Side-chain changes in a minibinder against bacterial cytochrome c

The target is a bacterial cytochrome c, or one domain of it: MTMISRVGLFVILNLHAVAHAQSSGPAPDAGAGKRRAAVCFACHNANGVAVIPGVPNLAGQRSEYLESALRAYRDGQGRQNVIMNSMAKPLSDSDIVNIAAYFSVQQR

The starting binder has 79 residues: SMFDSFMAFLKVLKENAKQNPKLARIMAKGFLKALKDIGVDTDKLGDENNDTDATVKRIVKYLTSPAGKAELRRALARA

Computed backbone of the complex, before any changes:
């Protein structure tokens, strides 16, 4: 048994352990959120201030609330509205975070 | 994807056209504006007489066609 083969294996294992350090999930991006929300503007308007009866304003709501609402619609958990369930269904987690960030900074 | 979101809206619009024509009219107007804002040519899709059923049928016919889907994909790629 050679000393070189044990030292080489130890170095490789330490390099792989360093590579496993992962940052947290994606940071919110309101600009990407604005672009992704283009279809939402049809009913909620670009500024998040809706004028259609029964359609809620999104402008200035906390991003954590908007994220929770969009996930609930997408997953069919606790929010049942045929239109919003359908609209939320194609949204990724990143989409939801970014759309929520965009509307949360709009002023009413 | 954004394409999937626009197609989901189209499905909901089609489903509401007969059941809730007042809401479908508002949704169709908003959808045409959203399409125009991303660069889709909506001139042939609008209706001067505000005929919701005809307008929804034109939108659905175009965006389910290969040509309409291709235009939507190109518009979204530019947006």
């Amino acid at each position: 048994m050679t000393m070189i083969s044990r030292v080489g294996l130890f170095v490789i294992l330490n390099l792989h352990a360093v590579a496993h350090a992962q940052s947290s999930g994606p940071a919110p991006d309101a600009g990407a959120g604005k672009r992704r929300a283009a279809v939402c503007f049809a009913c909620h308007n670009a500024n998040g201030v809706a004028v259609i009866p029964g359609v809620p304003n999104l402008a200035g709501q906390r991003s954590e609330y908007l994220e929770s609402a969009l996930r609930a619609y997408r997953d069919g958990q606790g929010r049942q509205n045929v239109i919003m369930n359908s609209m939320a269904k194609p949204l990724s987690d990143s989409d939801i975070v970014n759309i929520a960030a965009y509307f949360s900074v709009q002023q009413r | 994807s954004m394409f999937d979101s626009f197609m989901a809206f189209l499905k909901v619009l089609k489903e509401n056209a007969k059941q809730n024509p007042k809401l479908a009219r508002i949704m169709a107007k908003g959808f045409l504006k959203a399409l125009k804002d991303i660069g889709v040519d909506t001139d042939k899709l609008g209706d001067e007489n505000n005929d919701t059923d005809a307008t929804v049928k034109r939108i659905v016919k175009y965006l389910t066609s290969p040509a309409g889907k291709a235009e939507l994909r190109r518009a979204l790629a530019r947006a």

The site is mostly helical and largely nonpolar. It takes in target residues from R35 to C43 and from V82 to M87, with I52, P53, P90 and L91 on loops, and the binder meets it chiefly through its first two helices. Every structure and binding outcome here is a computer prediction, not a measurement. Each step alters the best design so far, called the reference, and is judged against it.

Binder S5, in helix 1, hydrogen-bonds to target R36. How does S5I look for binding? Very poor: predicted binding deteriorates sharply, and the binder has no reliable placement. Isoleucine lacks a hydroxyl, so the lost hydrogen bond is a likely cause.

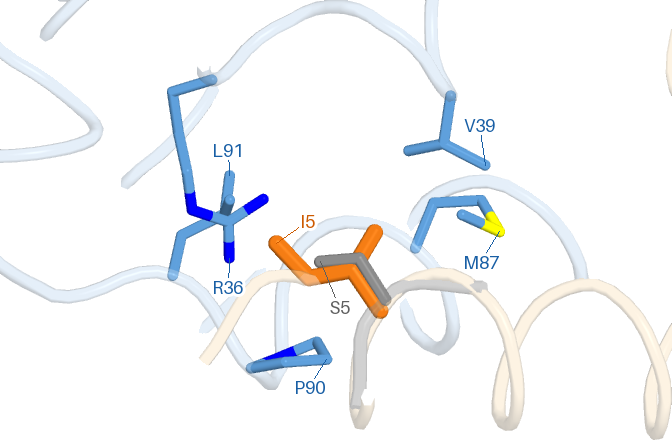
S5I laid onto the earlier pose, with the old side chain gray, the new one orange, and target R36, V39, M87, P90 and L91 blue. Throughout, dashed lines are the polar contacts of just the one model drawn; some don't hold up in repeat predictions, and the text doesn't count them.

Binder S1 also bonds to target R36, through its backbone, while I38 in helix 2 grazes target A38. Does S1F/S5T/I38M retain, exceed or fall short of the reference's binding? It is predicted to fall far short, with no settled pose. Threonine keeps a hydroxyl, yet any of the three changes could be responsible.

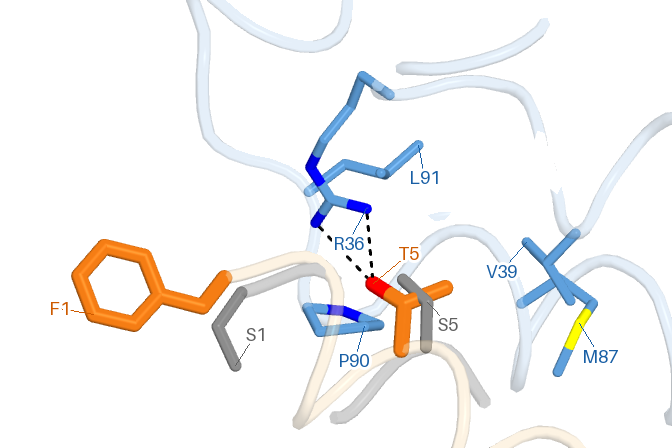
S5T and S1F, with target R36, V39, M87, P90 and L91.

Binder A34, in helix 2, only just reaches target A38 and A42. Does A34V help or harm? It helps predicted binding, and the variant becomes the reference. Valine rests against target F41 and A42, probably filling space that alanine leaves empty, although binder F9 loses target C43.

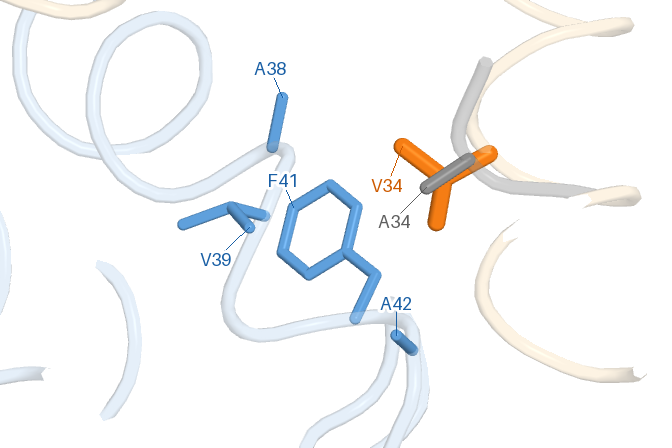
A34V, with target A38, V39, F41 and A42.

Binder L23, in helix 2, brushes target I52 and I83. What should we expect of L23D? Much weaker predicted binding, with no dependable pose. A charge beside two isoleucines would presumably give up water without gaining a partner.

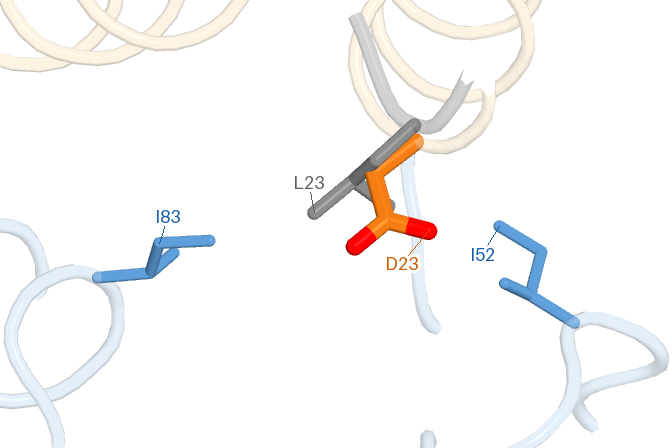
L23D laid onto the earlier pose, with target I52 and I83.

Binder V12, in helix 1, lies against target I83. In helix 2, I26 meets target I52, and F31 skims target V39 and A42. Can V12I/I26W/F31L match the reference? In the model it falls far short. I12 adds target S86 and M87, W26 adds target P53, and F9 regains target C43, while L31 grazes only target A42. These mostly broader contacts do not explain the loss.

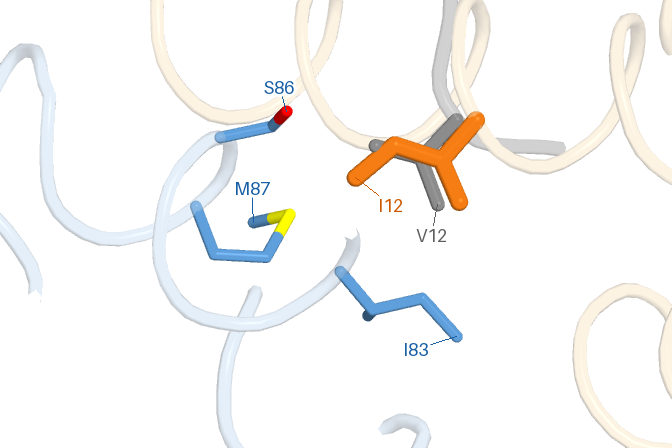
V12I, with target I83, S86 and M87.

Binder D4, in helix 1, now touches target P90 only lightly. Is D4Y a help or a harm? A large harm to predicted binding, leaving the placement uncertain. So faint a contact offers little explanation, though aspartate may stabilize the start of the helix.

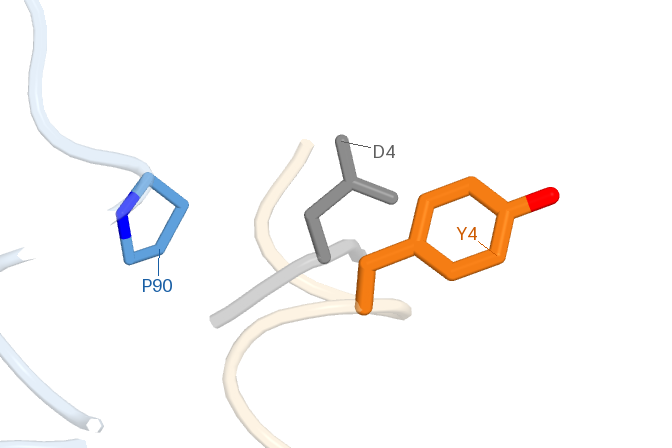
D4Y, with target P90.

In binder helix 1, F6 covers target A38 and V39, and F9 covers target V39, A42 and M87. M27, in helix 2, grazes target C43 and I83. How does F6S/F9L/M27Y fare? Computed binding deteriorates severely, and no clear pose emerges. Removing two rings may hollow out the interface, or tyrosine may crowd it.

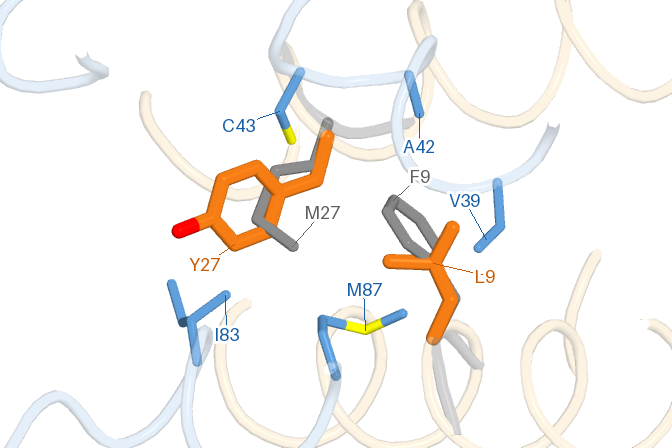
F9L and M27Y laid onto the earlier pose, with target V39, A42, C43, I83 and M87.

Binder A8, in helix 1, skims target S86, M87 and P90, while binder F9 and F31 both face target V39 and A42. Does A8G/F9Y/F31L land above, level with or below the reference? Far below in predicted binding, without a trustworthy pose. Glycine may loosen the helix or tyrosine may bury a hydroxyl, but no change is isolated.

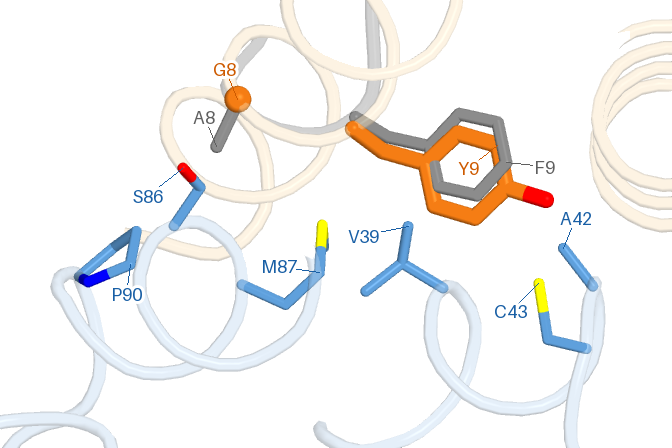
F9Y and A8G laid onto the earlier pose, with target V39, A42, C43, S86, M87 and P90.

Binder I26 leans on target I52. Does I26Q help or hurt? It helps, by prediction, and is carried forward. Glutamine keeps that contact, binder M27 and F31 settle against target C43 and A42 respectively, and F6 loses target A38. A polar tip may suit this edge of the site and let helix 2 sit more snugly.

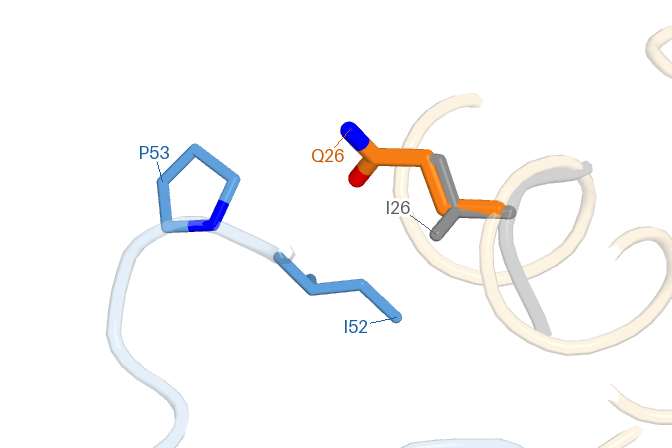
I26Q, with target I52 and P53.

Binder V34 now nestles among target A38, F41 and A42. How does V34I look? Very poor, with a steep drop in predicted binding. Isoleucine trades target A38 for V39, and binder F31 loses its packing against target A42. The space seems to fit valine, with alanine too small and isoleucine too large.

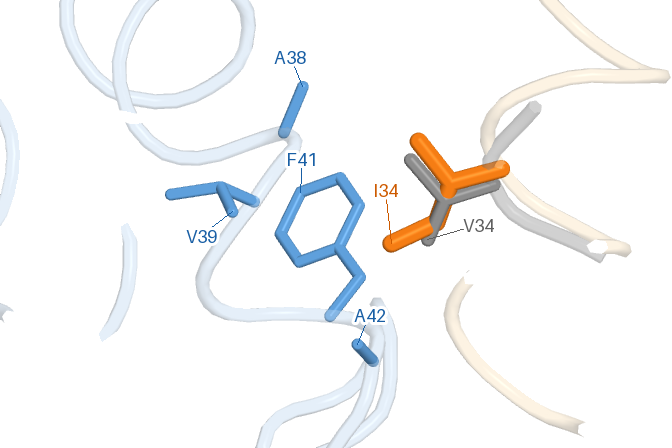
V34I, with target A38, V39, F41 and A42.

Binder Q26 sits against target I52. Does Q26W retain, exceed or fall short of the reference's binding? The prediction falls far short. Tryptophan contacts target V82 instead, and binder M27 loses target C43, suggesting that the bulky ring shifts how the binder sits.

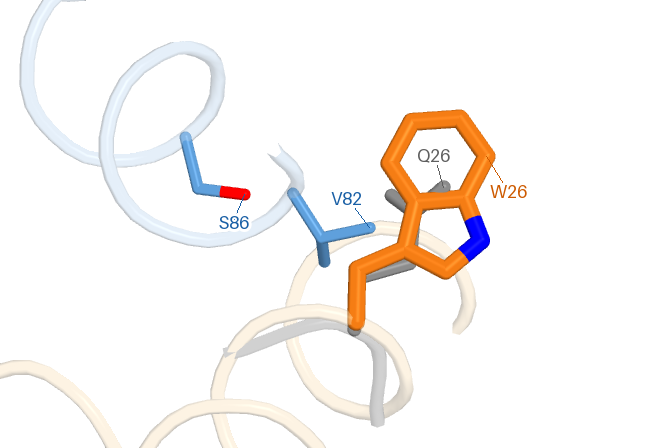
Q26W, with the old binder laid onto the new pose, and target V82 and S86.

Binder N16, in helix 1, just reaches target I83, while binder loop residues D51 and A79 have no lasting target contact. Does N16Q/D51V/A79Q help or harm? It helps modelled binding, and all three changes enter the reference. Q16 presses on target I83, Q79 brushes target R35, and V51 still has no steady partner. The longer reach at position 16 is a plausible reason, but the credit cannot be divided.

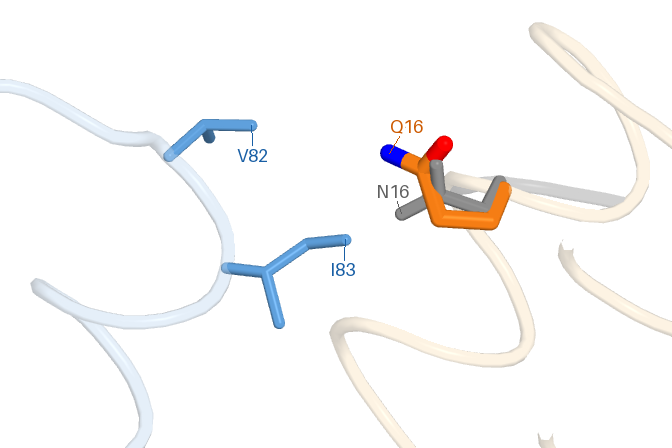
N16Q, with target V82 and I83.

Binder V12 now shares target I83 with binder Q16. What does V12F do for binding? It is predicted to weaken it. The ring covers target V82 and I83, and binder D4 and V34 gain packing on target P90 and A38 respectively. But Q16 loses its contact, perhaps crowded out by its larger neighbor.

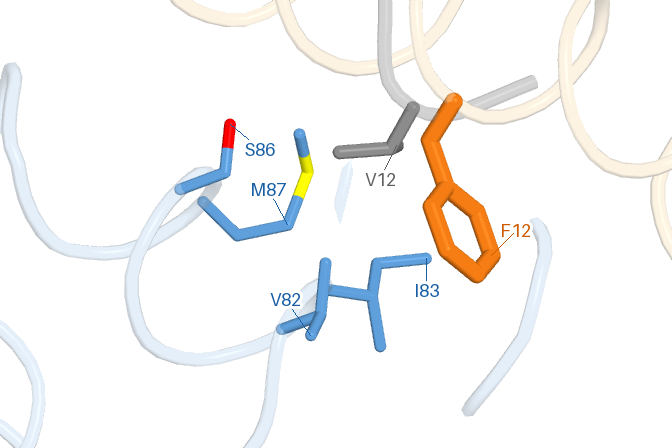
V12F, with target V82, I83, S86 and M87.

Binder F9 spans target V39, A42 and M87, V12 meets target I83, and L23 grazes target I52 and I83. Where does F9R/V12S/L23I stand against the reference? Far behind in computed binding, with no convincing pose. Charged and polar groups probably suit this nonpolar patch badly, though their effects are not separated.

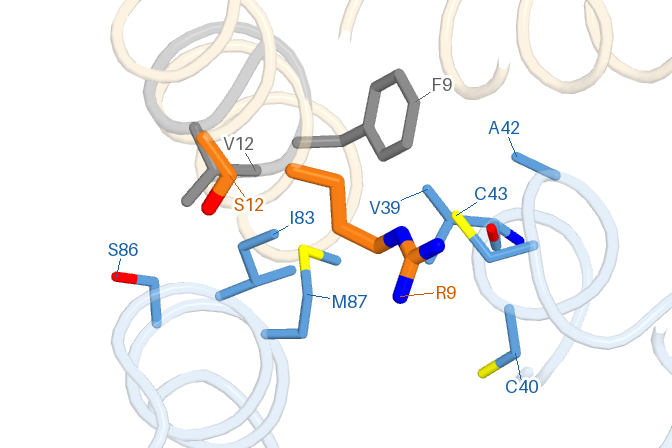
F9R and V12S laid onto the earlier pose, with target residues including V39, A42, I83 and M87.

With binder F9 on that same patch, does F9V alone help or harm? It harms predicted binding. Valine keeps target V39 and M87 but misses A42, while binder S5 picks up target V39. The ring's reach seems to matter, beyond simply being nonpolar.

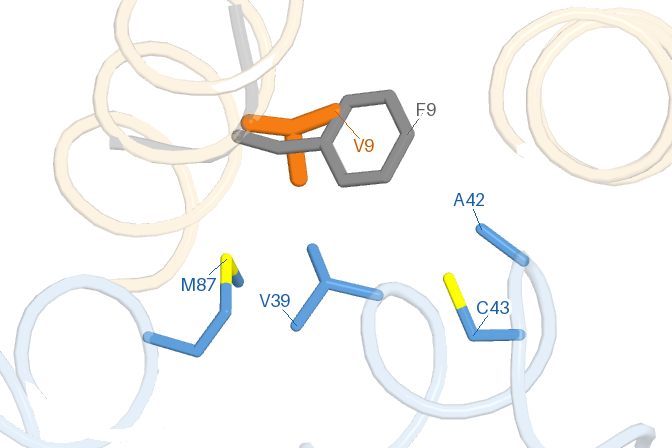
F9V, with target V39, A42, C43 and M87.

Binder V12, M27 and F31 rest on target I83, C43 and A42 respectively. How does V12E/M27W/F31V look? Very poor: expected binding drops steeply, and the pose is unresolved. A buried charge, added bulk or a new cavity could each contribute.

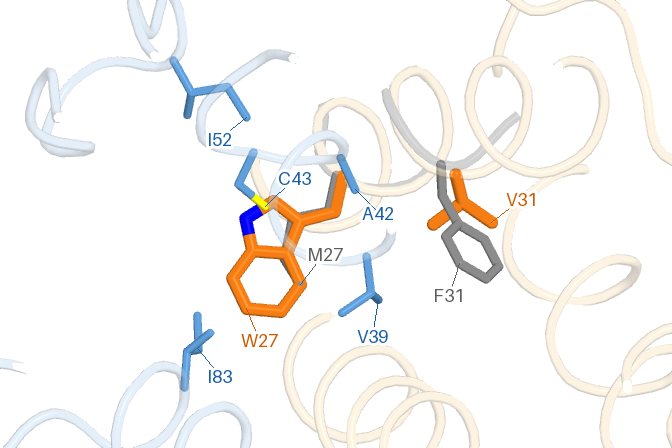
M27W and F31V laid onto the earlier pose, with target V39, A42, C43, I52 and I83.

Binder A67, in helix 4, makes no consistent contact with the target. Does A67E keep, beat or trail the reference's binding? It keeps about the same predicted binding, and the reference stands. Glutamate finds no steady partner either, probably because it lies away from the site.

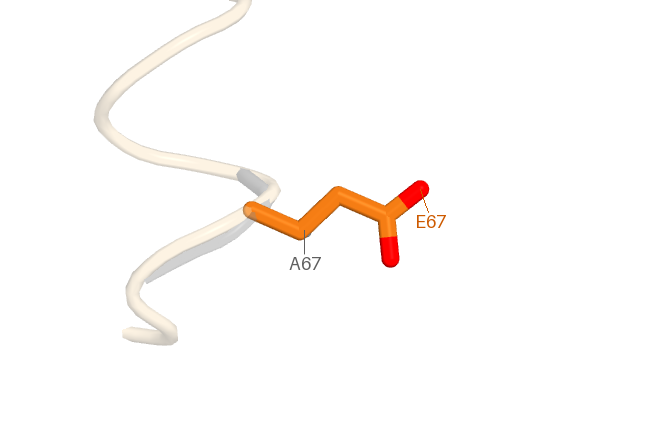
A67E, with no target residue close enough to draw.

Binder E15, in helix 1, also lacks a regular target partner. Does reversing its charge with E15K help or harm? Neither, really, in the model, so it is not kept. Lysine reaches target V82, but this peripheral contact apparently adds little.

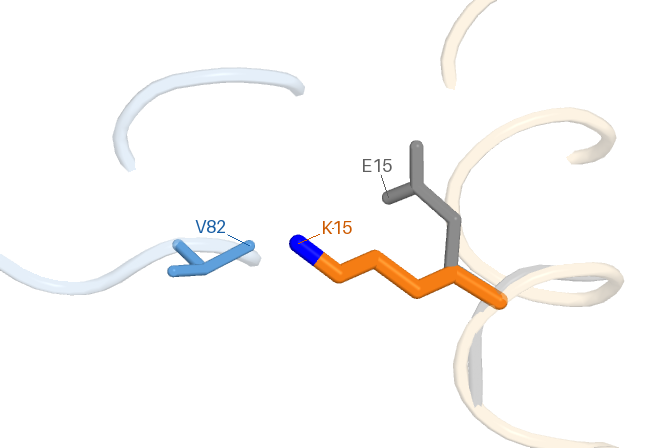
E15K, with target V82.

In the current reference, binder F6 covers target A38 and V39. How does F6I look? Unremarkable: predicted binding is about unchanged, and the reference stays. Isoleucine only grazes target V39, but binder M2 and V34 close in on target A38, which may compensate.

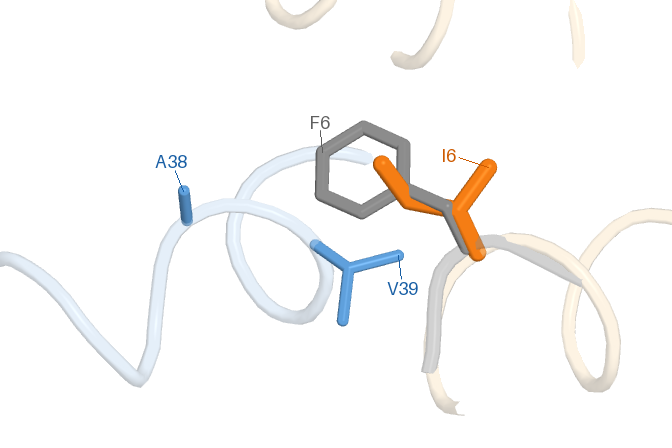
F6I, with target A38 and V39.

The best design overall carries N16Q/I26Q/A34V/D51V/A79Q. Its interface is modelled with confidence, and its predicted binding is far better than that of the start.

Its sequence is: SMFDSFMAFLKVLKEQAKQNPKLARQMAKGFLKVLKDIGVDTDKLGDENNVTDATVKRIVKYLTSPAGKAELRRALARQ

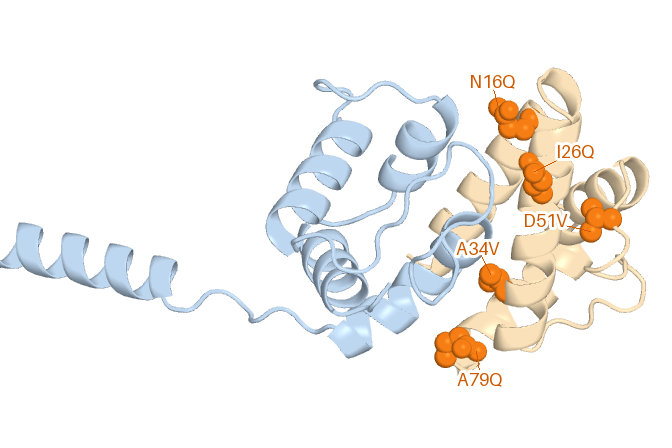
The final complex, with the target pale blue, the binder pale orange, and side chains that differ from the start as orange spheres.

What, then, does this target want from a binder? The predictions favor a closely fitted nonpolar center with polar residues at its edges. In binder helix 1, that means phenylalanine at 9 across target V39, A42 and M87, and a compact valine at 12 on target I83, possibly aided by glutamine at 16. In helix 2, they favor valine at 34 against target F41 and A42, and glutamine at 26 beside target I52. Binder M27 and F31 cover target C43 and A42, though neither is tested alone. Serine at 5 and the backbone at 1 supply hydrogen bonds to target R36, while binder positions 6, 15 and 67 show some tolerance.

The predictions disfavor isoleucine at binder position 5, tyrosine at 4, a shorter side chain at 9, and extra bulk at 12, 26 or 34. They also argue against aspartate at 23, and probably against other charges facing the nonpolar center. Throughout, a side chain's fit with its neighbors appears to matter more than how much of the target it touches.